How do you grip a surface where exposed aromatic rings sit among arginines, a lysine and several carboxylates? This site on holo-[acyl-carrier-protein] synthase from the Terrabacteria group, mostly helices and a loop, asks a binder to cover greasy patches without stranding the neighboring charges.

Target: MLRTGVDIIEIERVRAAIDAHGERFLRRVYTEAELACCGDRVESLAARFAAKEAVAKALGIGVWREGVGWTDIEVLRNECGAPVLHLHGAAAALAAEQGLVTWSLSLSHHRTQAVAFVIAMGET

Starting nanobody: EVQLVESGGGLVQPGRSLTLSCAASGFTSGIYAMGWYRQAPGKQRELVAAINDRSTEYADSVKGRFTISRDNAKNSIYLQMNSLRPEDTALYYCAARDLFDDGLYWGQGTQVTVSS

A model of the two together, with the target as the first chain:
């Protein structure tokens, strides 16, 4: 089984949400570890937002996200600075149900947009 | 205060087209997704089409005939309904999901009647 997901977001969409809602938006969407990892860099936060959406697509989660929380899909960094995906809660349960055991994630951004691409593979 | 206002319903002949609009206001935390549901007399409410920033979703019965679109600047969505059939007759509701709330918000509905 091979699944993919891709998402692109305008960085200004995330900046506007932060400007309008502050900590309520940040705490709704990101874990404390993600916030610590990104600091104030909106482009890094936008890339992780795109990653959460890309993973949702790979899991086959519909437009309404049906019970999968934003923080169920956590994107941290390893020591080399590469993104590392951690699934929790309903997202982890859905991945296990589908037999998706191996995940690979890539992030990128330029001045206006951030993109995330994910591949998920299973034993079957 | 959260409000969803539908417009564009009416009586049309089979094979004709109609465009529904829904304007959202009062979503101070932002809107994650919006969509259209419909309920025919004596039936359960069913999904017609939904949209978020990255994808769209359609019921099988409307695929290829209906198109959902979104105007982010106006917090509005539209449903272009082509090749209408009598079985499309229903009360059409706009729905939206807030970024902070887990529930759906609903409009009051707009009636679409397809009859010869």
């Amino acid at each position: 089984m091979l699944r993919t997901g891709v998402d692109i977001i305008e960085i200004e969409r995330v900046r506007a949400a932060i400007d309008a809602h502050g900590e309520r938006f940040l705490r709704r969407v990101y874990t404390e570890a993600e916030l610590a990892c990104c600091g104030d860099r909106v482009e890094s936060l936008a890339a992780r937002f795109a990653a959460k959406e890309a993973v949702a697509k790979a899991l086959g989660i519909g437009v309404w996200r049906e019970g999968v929380g934003w923080t169920d899909i956590e994107v941290l960094r390893n020591e080399c600075g590469a993104p590392v995906l951690h699934l929790h809660g309903a997202a982890a349960a859905l991945a296990a149900e589908q037999g998706l055991v191996t995940w690979s994630l890539s992030l990128s951004h330029h001045r206006t947009q951030a993109v995330a691409f994910v591949i998920a593979m299973g034993e079957t | 205060e959260v409000q969803l206002v539908e417009s564009g319903g009416g009586l049309v002949q089979p094979g004709r087209s109609l465009t529904l609009s829904c304007a959202a206001s009062g979503f101070t935390s932002g809107i994650y997704a919006m969509g259209w549901y419909r309920q025919a007399p004596g039936k359960q409410r069913e999904l017609v089409a939904a949209i978020n920033d990255r994808s769209t979703e359609y019921a099988d019965s409307v695929k290829g005939r209906f198109t959902i679109s979104r105007d982010n600047a106006k917090n509005s969505i539209y449903l272009q309904m082509n090749s209408l059939r009598p079985e499309d007759t229903a009360l059409y509701y706009c729905a939206a999901r807030d970024l902070f709330d887990d529930g759906l918000y609903w409009g009051q509905g707009t009636q679409v009647t397809v009859s010869s």

Structures and binding changes alike are computed predictions, not lab measurements. Numbering is sequential along each chain, and residues belong to the nanobody unless marked as the target's.

Think of S55R as a neutral replacement for predicted binding. The CDR2 serine only grazes target K57 and V63, while arginine lies against target K57 and hydrogen-bonds to the target I61 backbone. The extra contact brings no evident benefit, so the starting design remains the running best.

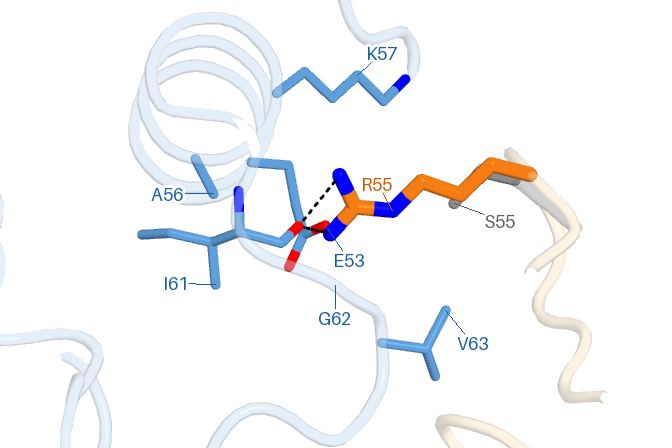
S55R near target K57, I61 and V63, with the old side chain gray, the new one orange and target residues blue. Here and below, any dashes link polar atoms that lie close in one sampled model; the description keeps to bonds found in a majority of the models.

With S29F and R97A, predicted binding holds steady. In CDR1, position 29 trades a backbone hydrogen bond to target H21 for packing against target A16. In CDR3, alanine still touches target W64 but loses arginine's bond to its backbone. Gains and losses may cancel, and neither replacement is kept.

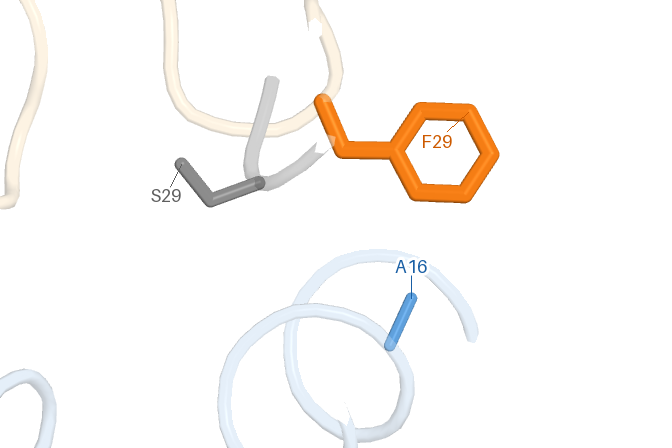
S29F beside target A16, with the old binder overlaid on the new pose.

The R54S mutant is predicted to bind the target better. This CDR2 arginine forms salt bridges with target D7 and E53; serine instead hydrogen-bonds to target D7 and, through its backbone, to target K57. Perhaps a bulky cation near that lysine costs more than its salt bridges repay. This becomes the running best.

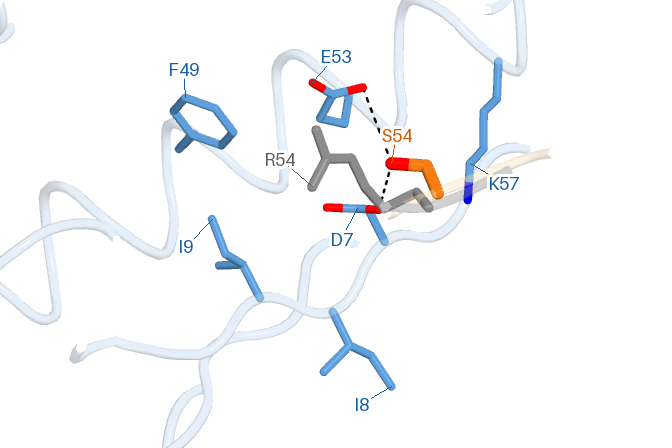
R54S among target D7, E53 and K57.

Y32A on the target: a probable impairment, by prediction. The CDR1 tyrosine hydrogen-bonds to target E53 and rests against target E53, R65 and W70. The mutant cannot be placed reliably, so its contacts are unknown, but losing both ring and hydroxyl plausibly removes an anchor. Tyrosine stays.

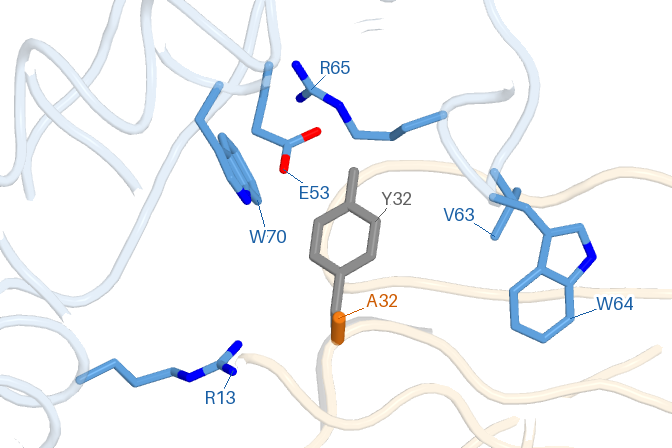
Y32A with target E53, R65 and W70.

Per the model, G35I with I51D probably lowers affinity. G35 in CDR1 and I51 in CDR2 just brush target W64 and V63, respectively, and neither new residue holds a contact. Framework Y37 lets go of target W64, and N52 loses its bond to the target V63 backbone, suggesting a disturbed fit around that loop. Both replacements are dropped.

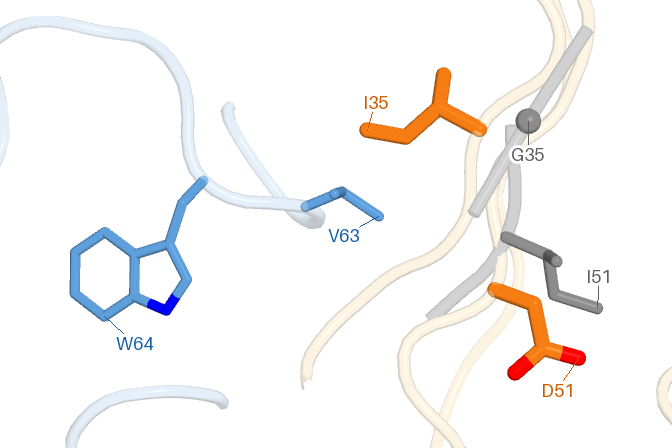
G35I and I51D near target V63 and W64.

Summary for E57D: a neutral change in predicted binding. The shorter CDR2 acid keeps the hydrogen bond to the target V63 backbone and sits against target G62 and V63. Either length seems to serve, and E57 stays.

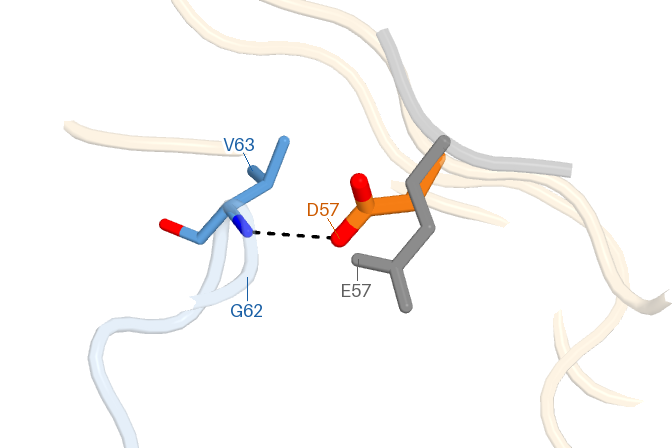
E57D beside target G62 and V63.

Think of S55R plus A96E as a predicted upgrade to binding. Where serine hardly reaches, R55 lies along target K57 and V63 and hydrogen-bonds to the backbones of target I61 and G62, a natural job for a guanidinium group. Position 96 in CDR3 only skims target W64 either way. Since S55R alone is neutral in the starting design, the gain may depend on A96E or on the neighboring R54 being gone. Both replacements join the running best.

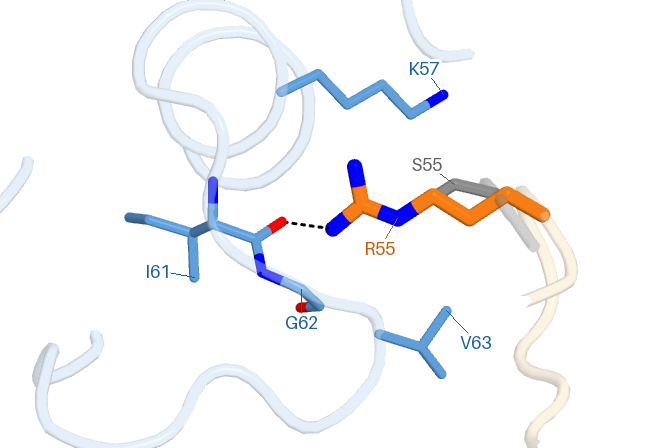
S55R with target K57, I61, G62 and V63.

With S29M, predicted binding weakens sharply. Serine now hydrogen-bonds to target H21, and methionine finds no lasting partner. I31 gains packing, but Y32 loses target E53 and R65, so CDR1 appears to shift at the tyrosine's expense. The mutant is discarded.

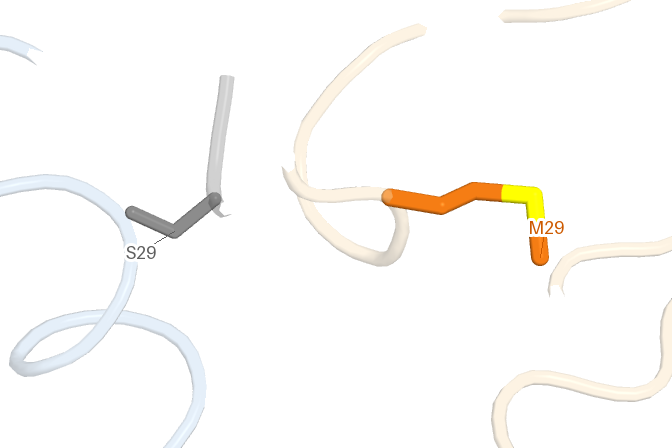
S29M, with the old binder superposed on the new pose.

For the S29K mutant, the modelled interface binds worse. Lysine also forfeits the bond to target H21 without settling elsewhere, and F100 comes off target R28. A new salt bridge from R55 to target E53 apparently cannot compensate, so serine stays.

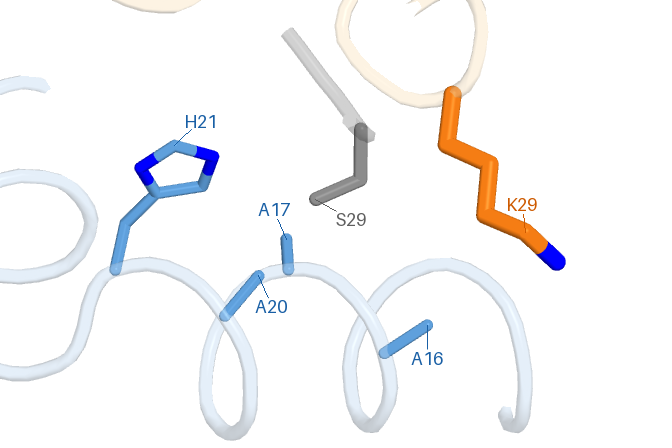
S29K near target A16, A17, A20 and H21.

F27S with L99I on the target: a probable improvement, by prediction. Position 27 in CDR1 has no stable contact before or after. In CDR3, isoleucine keeps leucine's packing against target F25 and W70 and its backbone bond to target R28, while also reaching target V29 and F49. Its branching may fit this hydrophobic pocket better, though neither replacement is tested alone. Both enter the running best.

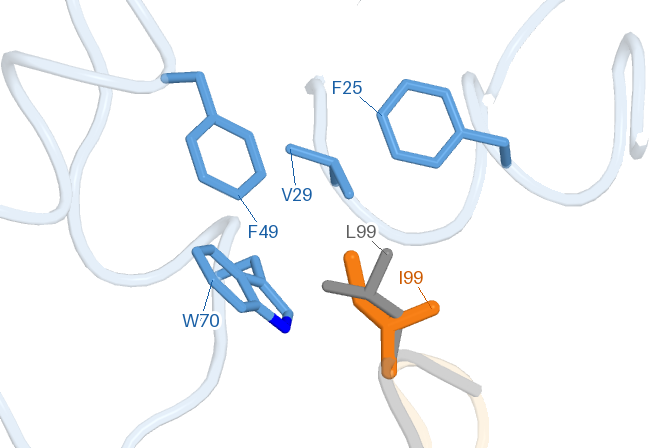
L99I among target F25, V29, F49 and W70.

Per the model, S54T probably lowers affinity. Serine hydrogen-bonds to both target D7 and K57, whereas threonine bonds to and presses against the aspartate but loses the lysine. The added methyl may hinder the hydroxyl from bridging them. S54 stays.

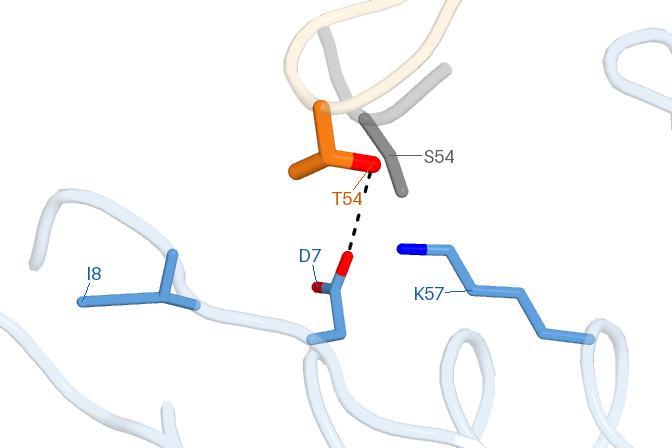
S54T beside target D7, I8 and K57.

Summary for Y32V with S54Q: a large predicted setback. Valine retains only target W70 among tyrosine's partners. Glutamine swaps serine's hydrogen bonds for ones to the backbones of target V6 and E53, and R55 slips off target K57. Both positions are sensitive when changed alone, so both probably contribute. Neither replacement is kept.

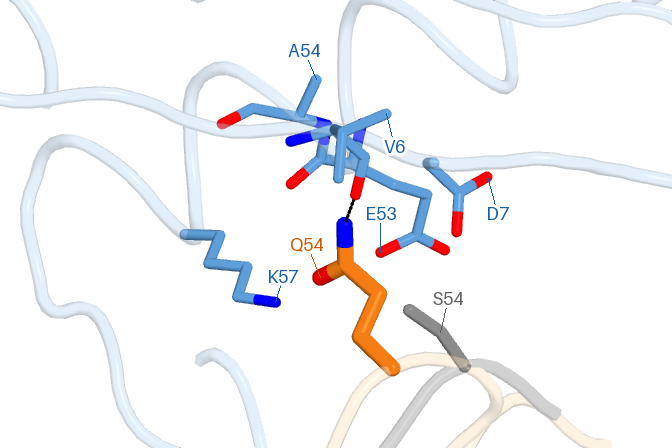
S54Q among target V6, D7, E53 and K57.

Think of S29I plus R55N as a major downgrade to predicted binding. Isoleucine leaves target H21 to nestle among target R13, V14, A17, F25 and F49. Asparagine, presumably too short, loses arginine's bonds to the target I61 and G62 backbones. Either replacement could be responsible, and the running best stands.

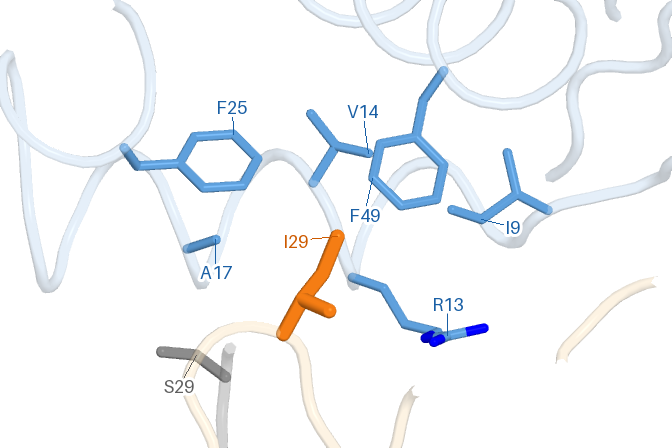
S29I near target R13, V14, A17, F25 and F49, with the old binder overlaid on the new pose.

With S29N and A95W, predicted binding weakens greatly. Asparagine is polar, yet merely grazes target H21 where serine bonds to it. Position 95 in CDR3 meets target W64 as either residue, but in the mutant A33 loses its packing and Y37 its hydrogen bond there. The new indole may crowd that space, though its share of the loss is uncertain. Both are dropped.

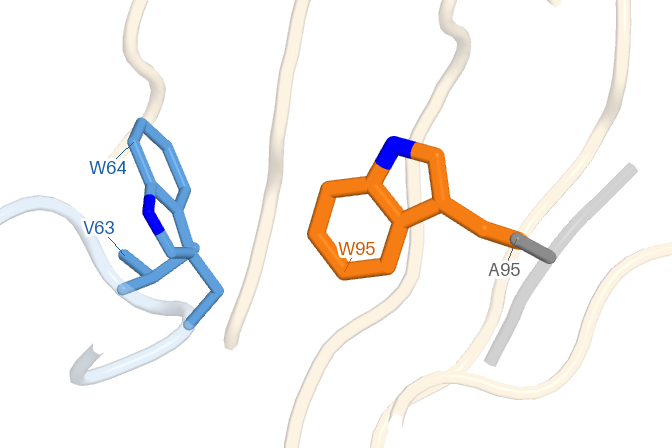
A95W beside target V63 and W64.

The D102N mutant is expected to bind worse. The CDR3 aspartate forms a salt bridge with target R28, while the similarly sized, neutral amide holds no contact. Charge therefore seems to matter here, even though the mutant also relieves a close approach between R97 and target R28. D102 stays.

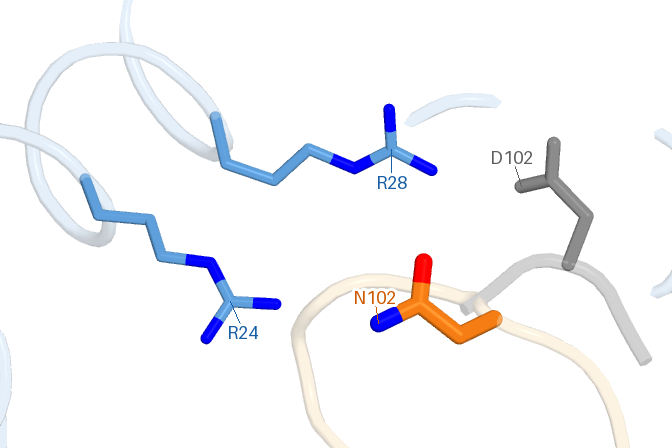
D102N near target R24 and R28.

S29F with S54R on the target: a probable severe impairment, by prediction. Phenylalanine gives up the bond to target H21 for broad packing that includes target I9, V14, F25 and F49. Arginine loses serine's bonds to target D7 and K57 without recovering its original salt bridges. The extra hydrophobic contact apparently cannot offset these losses, and neither replacement is kept.

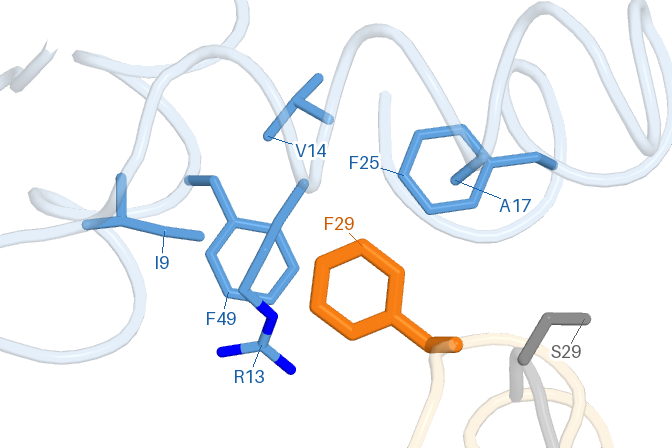
S29F among target I9, V14, F25 and F49, with the old binder superposed on the new pose.

The overall best carries F27S, R54S, S55R, A96E and L99I. It is predicted to bind far better than the start, with moderate confidence in the modelled interface.

Final nanobody: EVQLVESGGGLVQPGRSLTLSCAASGSTSGIYAMGWYRQAPGKQRELVAAINDSRTEYADSVKGRFTISRDNAKNSIYLQMNSLRPEDTALYYCAERDIFDDGLYWGQGTQVTVSS

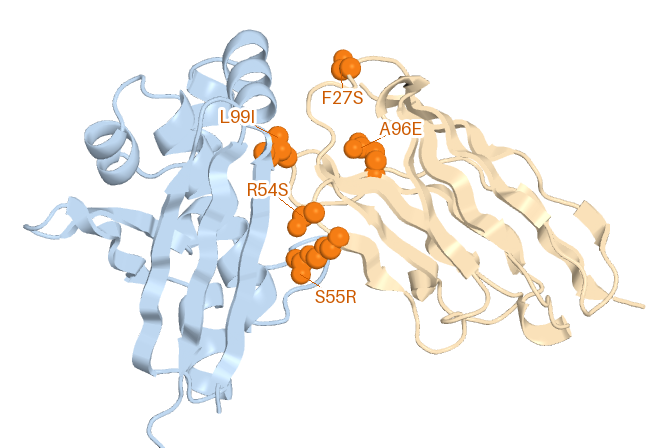
The final complex, with the target pale blue, the binder pale orange and side chains that differ from the start as orange spheres.

The predictions favor snug hydrophobic contacts bordered by well-placed polar groups. I99 fills the pocket at target F25, V29, F49 and W70, with F100 packed nearby, while A33, Y37, A50, A95 and L104 surround target W64. Around these, they favor tyrosine at 32 for target E53, a small hydroxyl at 54 between target D7 and K57, and serine at 29 for target H21. They also favor an acid at 102 facing target R28 and, alongside S54 and E96, arginine at 55 to reach the target loop's backbone. Position 57 accepts either acid.

Avoid enlarging 54, shrinking 32, neutralizing 102 or putting long side chains at 29. Be wary of bulk near target W64 too, although that evidence comes only from paired replacements.